Substitutions in a nanobody against the extended synaptotagmin-2 C2 domain

The target is a C2 domain of mouse extended synaptotagmin-2: PLGQIQLTIRHSSQRNKLIVVVHSCRNLIAFSEDGSDPYVRMYLLPDKRRSGRRKTHVSKKTLNPVFDQSFDFSVSLPEVQRRTLDVAVKNSGGFLSKDKGLLGKVLVVLASEELAKGWTQWY

The starting binder is a nanobody (VHH): EVQLVESGGGLVQPGGSLRLSCAASGFTDFSSYKIGWVRRAPGKGEELVARILIQFGVTYYADSVKGRFTISADISKNTAYLQMNSLRVEDTAVYYCARGRISPNNGNRFDIWGQGTLVTVSS

The predicted pose of the binder on its target:
Amino acid sequence: PLGQIQLTIRHSSQRNKLIVVVHSCRNLIAFSEDGSDPYVRMYLLPDKRRSGRRKTHVSKKTLNPVFDQSFDFSVSLPEVQRRTLDVAVKNSGGFLSKDKGLLGKVLVVLASEELAKGWTQWY
Amino acid sequence: EVQLVESGGGLVQPGGSLRLSCAASGFTDFSSYKIGWVRRAPGKGEELVARILIQFGVTYYADSVKGRFTISADISKNTAYLQMNSLRVEDTAVYYCARGRISPNNGNRFDIWGQGTLVTVSS
């Protein structure tokens, strides 16, 4: 009954990149009577610098956003398999609201032999 | 020169079925795109009914059509399909096939549209 996010995750050794497609979320909680304005931000841990952050556009007034945005992180396969993808779904609040806006989060451990083939999963 | 041509619309009784086709021409890499079906009923706004991320096989359906409609694609024919079952009067609309890119900046937009095919559900 809690909100979920669907991601495709794979590594391309040709491009030396981790590729993450953020498809959609479903059943997010509402922050107001008009629902929420969700977006997704990601880090490839342990890197939490702003330059390594990836963000979707904001999807306004919905609890079931569709993003369809692909992101990449430059990283080798052996390195990425030691890393964790930090995914948070957040509500876009006004600057003055001090809105932390967390709608959900998941840590995706990337130590998988299937990473080159990739997978699509709801979290 | 890039074109999408819809076909398969028509008049059908409630409970009936139709299969819409969206033939793409002029594409160099059909599988790299998303294809969506968007409908517009008279006096109403646009509704994204279904979309498919062809490369990944990932689908989305509006709640109003879940369980009744199925989107698919045949890469060898550069064609997407919308199978519409258990049709209802409220499904009456012009159905447009549309193409979009998957990127950090343009994930929710469609850049090429067909001219539409009319579906009328009436007893």
């Amino acid at each position: 009954p809690l909100g979920q996010i669907q991601l495709t995750i794979r590594h391309s050794s040709q491009r030396n990149k981790l590729i993450v497609v953020v498809h959609s979320c479903r059943n997010l909680i509402a922050f107001s009577e008009d629902g929420s304005d969700p977006y997704v931000r990601m880090y490839l841990l342990p890197d939490k610098r702003r330059s390594g952050r990836r963000k979707t556009h904001v999807s306004k007034k919905t609890l079931n956003p569709v993003f369809d945005q692909s992101f990449d992180f430059s990283v080798s396969l052996p390195e990425v398999q030691r890393r964790t993808l930090d995914v948070a779904v957040k509500n876009s609040g006004g600057f003055l609201s001090k809105d932390k806006g967390l709608l959900g989060k998941v840590l995706v451990v990337l130590a998988s032999e299937e990473l080159a083939k990739g997978w699509t999963q709801w979290y | 020169e890039v074109q999408l041509v819809e076909s398969g619309g028509g008049l059908v009784q409630p409970g009936g079925s139709l299969r819409l086709s969206c033939a793409a021409s002029g594409f160099t890499d059909f599988s790299s795109y998303k294809i969506g079906w968007v409908r517009r009923a008279p006096g109403k706004g646009e509704e994204l009914v279904a979309r498919i991320l062809i490369q990944f096989g990932v689908t989305y359906y509006a709640d109003s059509v879940k369980g009744r409609f199925t989107i698919s694609a045949d890469i060898s024919k550069n064609t997407a399909y919308l199978q519409m079952n258990s049709l209802r009067v409220e499904d009456t609309a012009v159905y447009y096939c549309a193409r979009g890119r998957i990127s950090p900046n343009n994930g929710n937009r469609f850049d090429i549209w067909g001219q539409g095919t009319l579906v009328t559900v009436s007893s």

The site lies mostly on strands, which supply target Gln6, Thr8, Val21, His23, Ser24, Asp68, Gln69, Ser70 and Thr120. Target loops add His57, Asn64, Val66 and Phe67. Numbering runs sequentially along each chain, with no antibody scheme, and every substitution is in the binder. The structures are models, so read each effect on binding as a prediction, not a measurement.

The starting design cannot be placed reliably on the target, so Asn108 in its CDR3 loop has no assignable partner. What does p.Asn108Gly do?

Result: The candidate ranks better and becomes the current lead. Gly108 forms a backbone-to-backbone hydrogen bond with target Phe67. Lacking a side chain, glycine probably lets the two main chains approach closely.

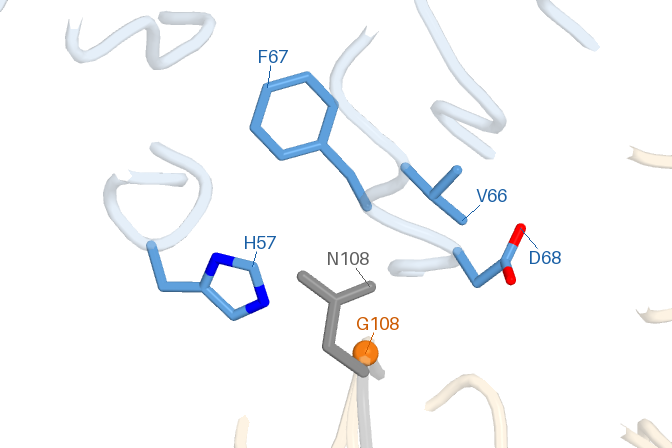
The p.Asn108Gly substitution, with the old side chain gray, the new residue orange, and target His57, Val66, Phe67 and Asp68 blue. The close-ups each come from a single predicted structure, whose polar contacts are dashed; only those that persist from model to model count as bonds in the text.

Val58 in CDR2 rests against target His23, and Ice-free packing is not the point here so much as the fit of branched side chains: Ile102 in CDR3 likewise rests against target Ser70. How do p.Val58Asn and p.Ile102Asn fare together?

Result: They rank far worse, with no dependable placement, and are dropped. Polar amides may be poor replacements for nonpolar packing surfaces, but the pair cannot tell us which substitution matters more.

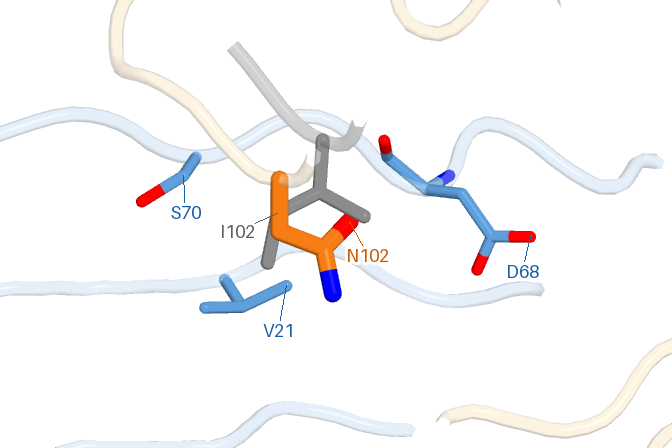
The p.Ile102Asn substitution beside target Val21, Asp68 and Ser70.

Gly107 in CDR3 hydrogen-bonds through its backbone to target His57. What happens when p.Gly107Arg adds a long, charged side chain?

Result: The ranking is about level, and Gly107 stays. Arg107 only grazes target His57, and the bond between binder Gly108 and target Phe67 disappears. That particular bond therefore seems dispensable.

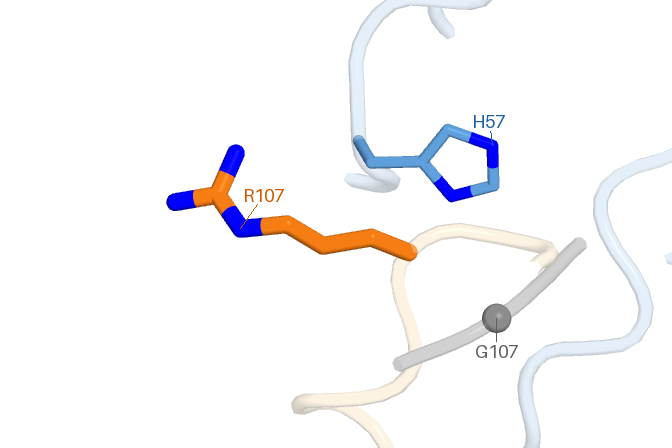
The p.Gly107Arg substitution near target His57, with the old binder laid onto the new pose.

Pro104 in CDR3 lies against target Ser70 and Phe71, and its backbone hydrogen-bonds to target Gln69. Where does p.Pro104Leu rank?

Result: It ranks lower, so proline remains. Leu104 keeps the target Gln69 bond and Phe71 contact but leaves Ser70, while binder Gly107 loses its bond to target His57. Proline's ring may help shape the loop in a way leucine cannot.

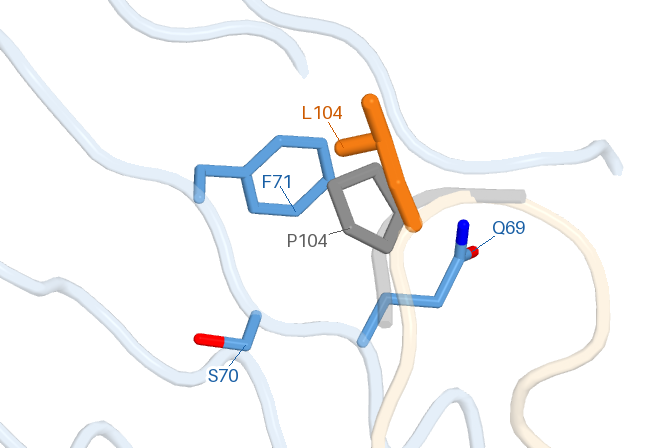
The p.Pro104Leu substitution with target Gln69, Ser70 and Phe71.

Arg51 in CDR2 presses against target Asp68 and forms a salt bridge with it. What follows from p.Arg51Met, which offers a long side chain without the charge?

Result: The candidate is predicted to bind far more weakly, and Arg51 is retained. No trustworthy complex emerges. Methionine could supply packing but cannot pair with a carboxylate, so the charge is probably what counts.

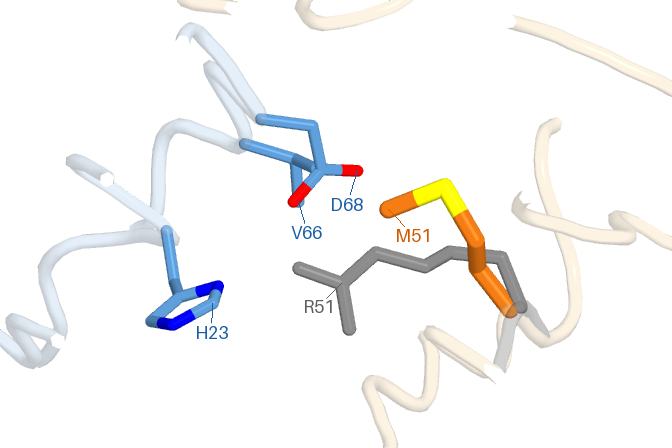
The p.Arg51Met variant laid onto the earlier pose, with target His23, Val66 and Asp68.

Phe56 in CDR2 covers target Thr8 and Val21. How does p.Phe56Arg compare?

Result: It comes out far behind in the prediction, without a settled position on the target, and Phe56 stays. Valine and the methyl group of threonine offer a nonpolar surface that likely suits an aromatic ring better than a charged group.

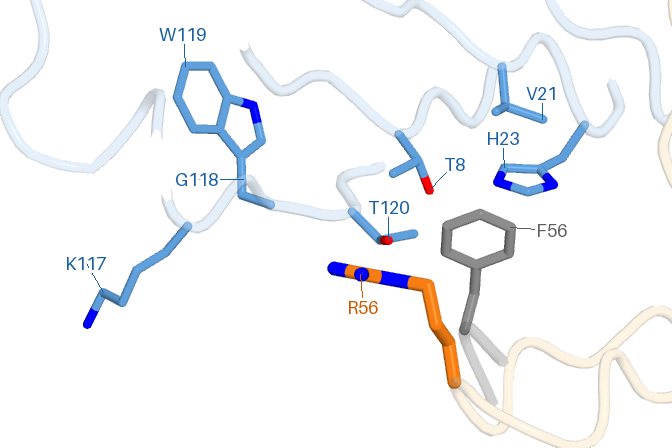
The p.Phe56Arg substitution among target residues including Thr8, Val21, His23 and Trp119.

Return to binder Ile102, which sits against target Ser70. What does p.Ile102Gln do on its own?

Result: This candidate ranks far lower and cannot be placed with confidence, so isoleucine is kept. Together with the earlier asparagine candidate, it suggests that the position prefers a branched hydrophobic side chain to an amide, even beside a serine.

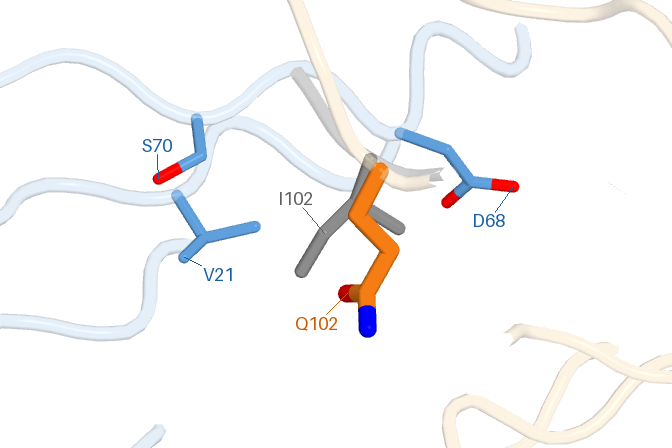
The p.Ile102Gln substitution with target Val21, Asp68 and Ser70.

Binder Val58 contacts target His23, while Ser103 in CDR3 just brushes target Gln69 and Ser70. What do you expect of p.Val58Glu with p.Ser103Thr?

Result: The pair is predicted to diminish binding greatly and is set aside. Its placement is uncertain. Burying a charge at position 58 could be costly, though threonine's extra methyl might also disturb CDR3.

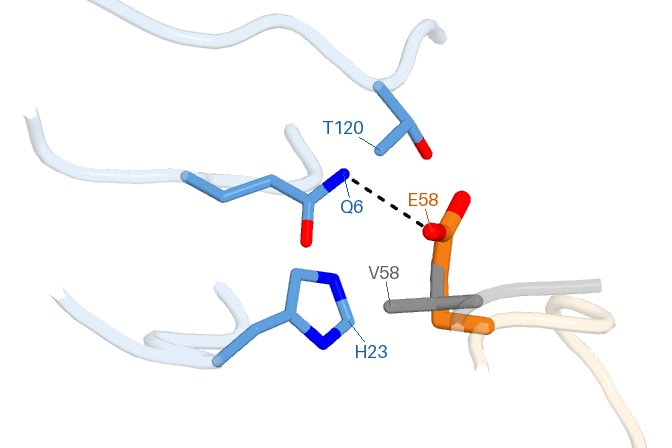
The p.Val58Glu substitution near target Gln6, His23 and Thr120.

Leu53 in CDR2 nestles against target His23 and Asp68. How does a positive charge near that aspartate, from p.Leu53Arg, affect the ranking?

Result: The candidate ranks far worse and has no convincing bound arrangement, so leucine stays. A nearby opposite charge does not guarantee a gain. Arginine may be too long for this space, or may crowd binder Arg51, which already pairs with target Asp68.

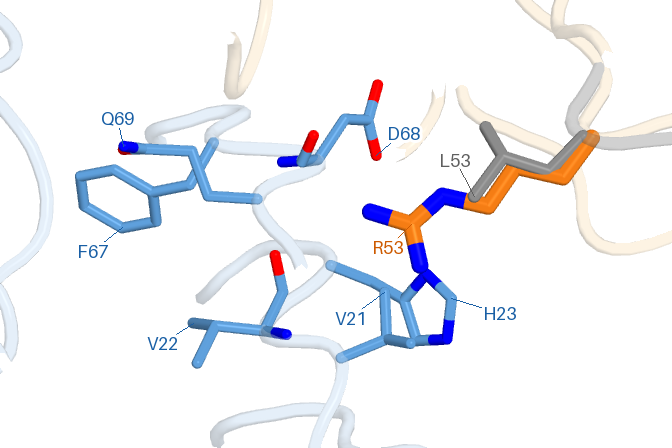
The p.Leu53Arg variant laid onto the earlier pose, with target residues including Val21, His23 and Asp68.

Gln55 in CDR2 has no lasting contact with the target, and Arg101 in CDR3 only skims target Asp68. What comes of p.Gln55Glu with p.Arg101Gly?

Result: The candidate comes out ahead in the prediction, and both substitutions enter the current lead. Glu55 lightly touches target Arg10, Gly101 still only skims target Asp68, and binder Gly107 loses its bond to target His57. These contacts do not explain the gain or assign it to either substitution.

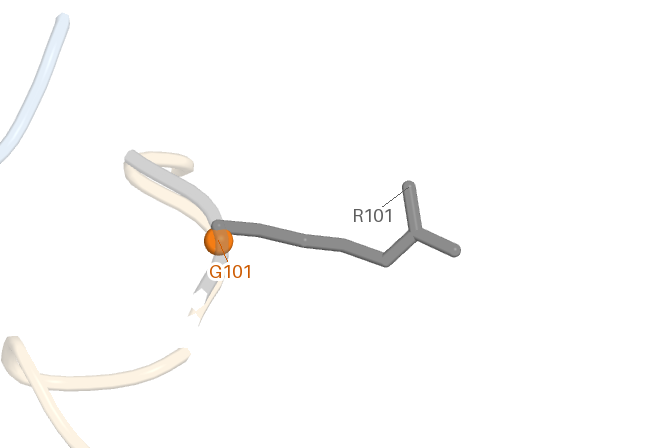
The p.Arg101Gly substitution, with no target residue close enough to draw.

In CDR2, Phe56 lies over target Thr8 and Val21, and Val58 meets target His23. What if p.Phe56Tyr adds a hydroxyl while p.Val58Gly removes a side chain?

Result: Predicted binding is far weaker, no reliable complex forms in the model, and neither substitution is kept. The hydroxyl may be awkward to bury, or glycine may leave a gap and loosen the loop. The two effects cannot be separated here.

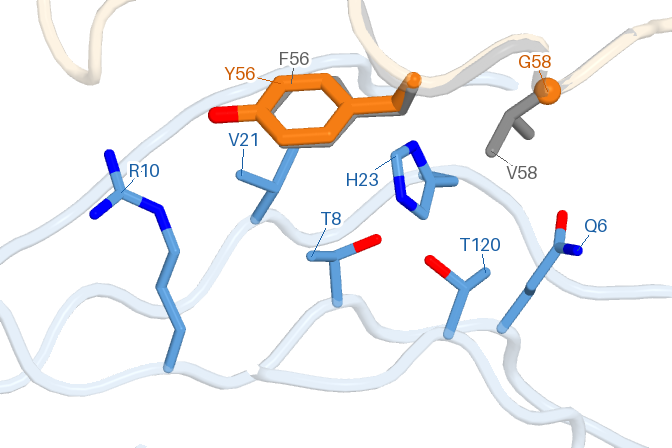
The p.Phe56Tyr and p.Val58Gly variant laid onto the earlier pose, with target residues including Gln6, Thr8, Val21 and His23.

Binder Glu55 makes glancing contact with target Arg10. What happens when p.Glu55Gln restores the neutral amide?

Result: The candidate ranks about the same, and the current lead keeps Glu55. Gln55 finds no consistent partner. Since the charge matters so little, the earlier gain probably comes from p.Arg101Gly, perhaps through reduced crowding or a freer CDR3 backbone.

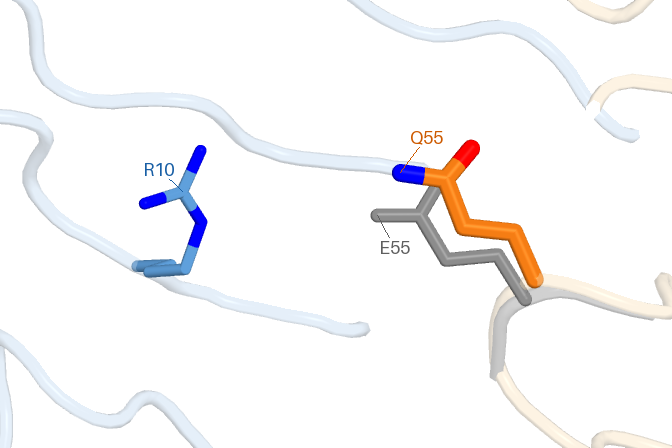
The p.Glu55Gln substitution beside target Arg10.

Asn106 in CDR3 holds no stable contact with the target. Does the smaller side chain of p.Asn106Ser change anything?

Result: The prediction is essentially unchanged, and Asn106 remains. Ser106 just reaches target Gln69, suggesting that neither small polar side chain contributes much to the interface.

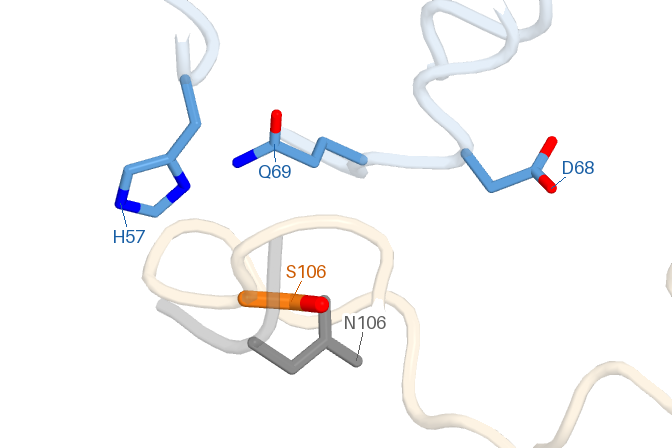
The p.Asn106Ser substitution with target His57, Asp68 and Gln69.

Ile54 in CDR2 also lacks a regular partner on the target. How does the loop take p.Ile54Pro?

Result: The candidate ranks higher and becomes the current lead. Pro54 has no persistent target contact either, but binder Phe56 now also leans on target His23. Proline restricts the backbone and may hold the loop in a shape that presents the aromatic ring better.

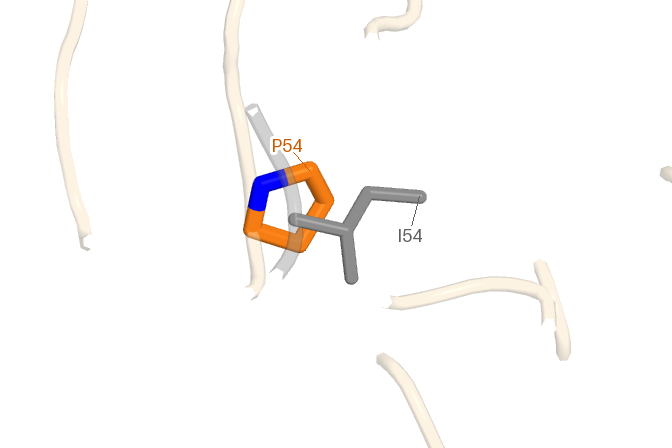
The p.Ile54Pro substitution, with no target residue near enough to show.

Asn105 in CDR3 follows binder Pro104 and does not steadily engage the target. What does a second consecutive proline, p.Asn105Pro, do?

Result: It is predicted to boost binding and joins the current lead. Pro105 makes no sustained contact itself, yet the interface shifts. Binder framework residue Leu48 gains contact with target Val66, binder Ile102 reaches target Val21, and binder Gly108 forms a backbone-to-backbone hydrogen bond with target Asp68. Meanwhile, binder Pro104 gives up target Gln69, Ser70 and Phe71. A stiffer loop plausibly trades those contacts for a better overall fit.

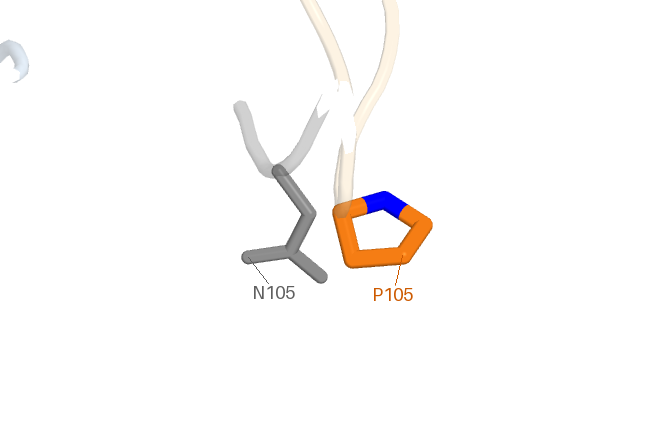
The p.Asn105Pro substitution, with no target residue within drawing range.

Binder Val58 now fits against target Gln6 and His23. What is the effect of an aromatic ring here, from p.Val58Tyr?

Result: The candidate ranks far lower, with no secure placement, and valine stays. Tyrosine is probably too bulky. A need for a compact nonpolar side chain would also fit the asparagine, glutamate and glycine candidates, although each carries a second substitution.

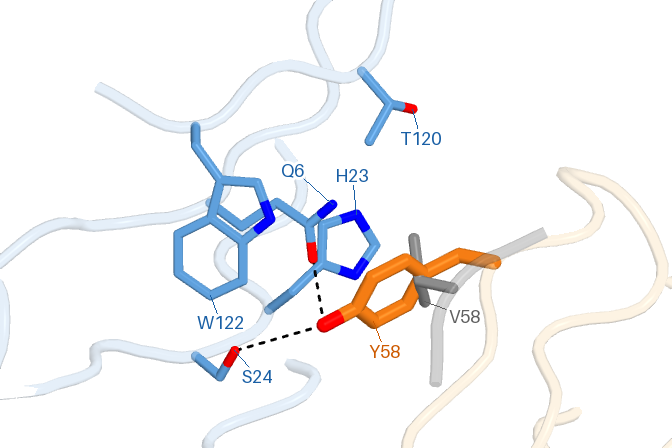
The p.Val58Tyr substitution with target Gln6, His23, Ser24, Thr120 and Trp122.

Lys34 in CDR1 and Leu53 in CDR2 both lie against target Asp68, and the lysine forms a salt bridge with it. What if p.Lys34Met and p.Leu53Arg move the positive charge from one position to the other?

Result: The pair falls far behind in the prediction, yields no credible complex and is dropped. Arginine at 53 apparently cannot stand in for the lysine. Because p.Leu53Arg alone already ranks far worse, the cost of losing Lys34 remains unknown.

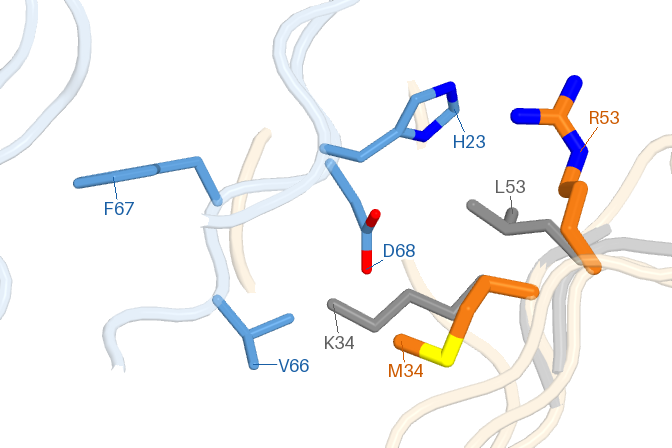
The p.Lys34Met and p.Leu53Arg variant laid onto the earlier pose, with target His23, Val66, Phe67 and Asp68.

The backbone of Gly108 in CDR3 hydrogen-bonds to that of target Asp68. How does p.Gly108Pro fare?

Result: It ranks far worse, and glycine is retained. Pro108 keeps no steady hold on the target, and binder Leu48 loses target Val66. Proline lacks a backbone amide hydrogen and cannot adopt many of glycine's conformations. Since asparagine also ranks below glycine here, small size and flexibility are the likely requirements.

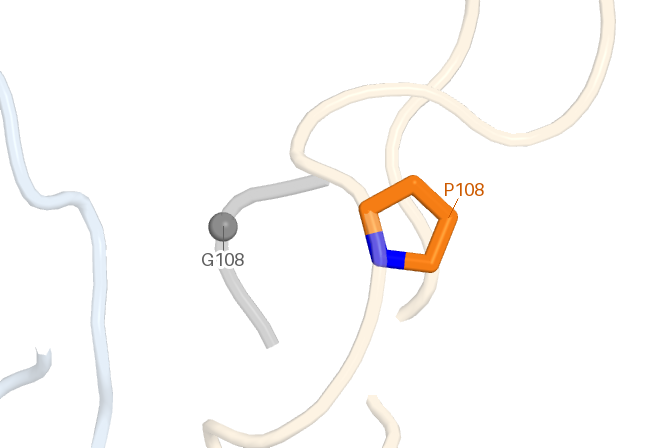
The p.Gly108Pro substitution, with the old binder laid onto the new pose and no target residue close enough to draw.

The best design overall carries p.Ile54Pro, p.Gln55Glu, p.Arg101Gly, p.Asn105Pro and p.Asn108Gly. It ranks far better than the start, and its interface is predicted with confidence. Its sequence is: EVQLVESGGGLVQPGGSLRLSCAASGFTDFSSYKIGWVRRAPGKGEELVARILPEFGVTYYADSVKGRFTISADISKNTAYLQMNSLRVEDTAVYYCARGGISPPNGGRFDIWGQGTLVTVSS

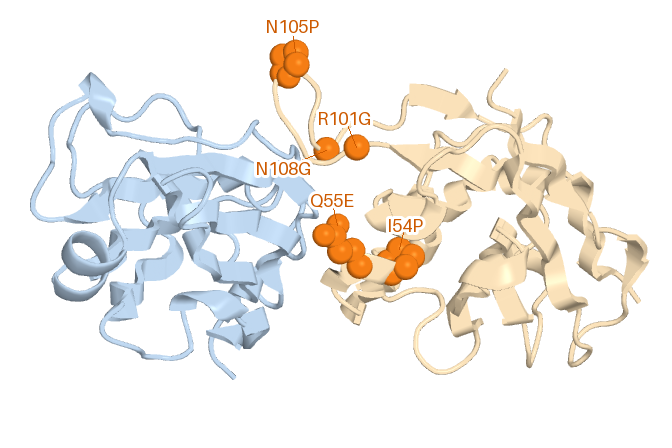
The whole final complex, with the target pale blue, the binder pale orange and the side chains that differ from the start as orange spheres.

What, then, does this target want from a binder? The predictions favor positive charge around target Asp68, supplied by binder Lys34 and Arg51, with the direct evidence coming from Arg51. Around those salt bridges they favor well-fitted nonpolar side chains: leucine at 53 against target Asp68, phenylalanine at 56 over target Thr8, Val21 and His23, and compact valine at 58 against target Gln6 and His23. Binder Ile102 contacts target Val21, Asp68 and Ser70 and pairs its backbone with that serine's. Binder Leu48 and Tyr60, neither varied here, join Arg51 on target Val66.

The predictions also favor particular loop shapes, with proline at binder positions 54, 104 and 105, and glycine at 108 and probably 101. Positions 55, 106 and 107 tolerate the alternatives tried. They disfavor removing the charge at 51, arginine at 53 or 56, a bulky ring at 58, a polar amide at 102, and proline at 108, where the binder's backbone meets the target's.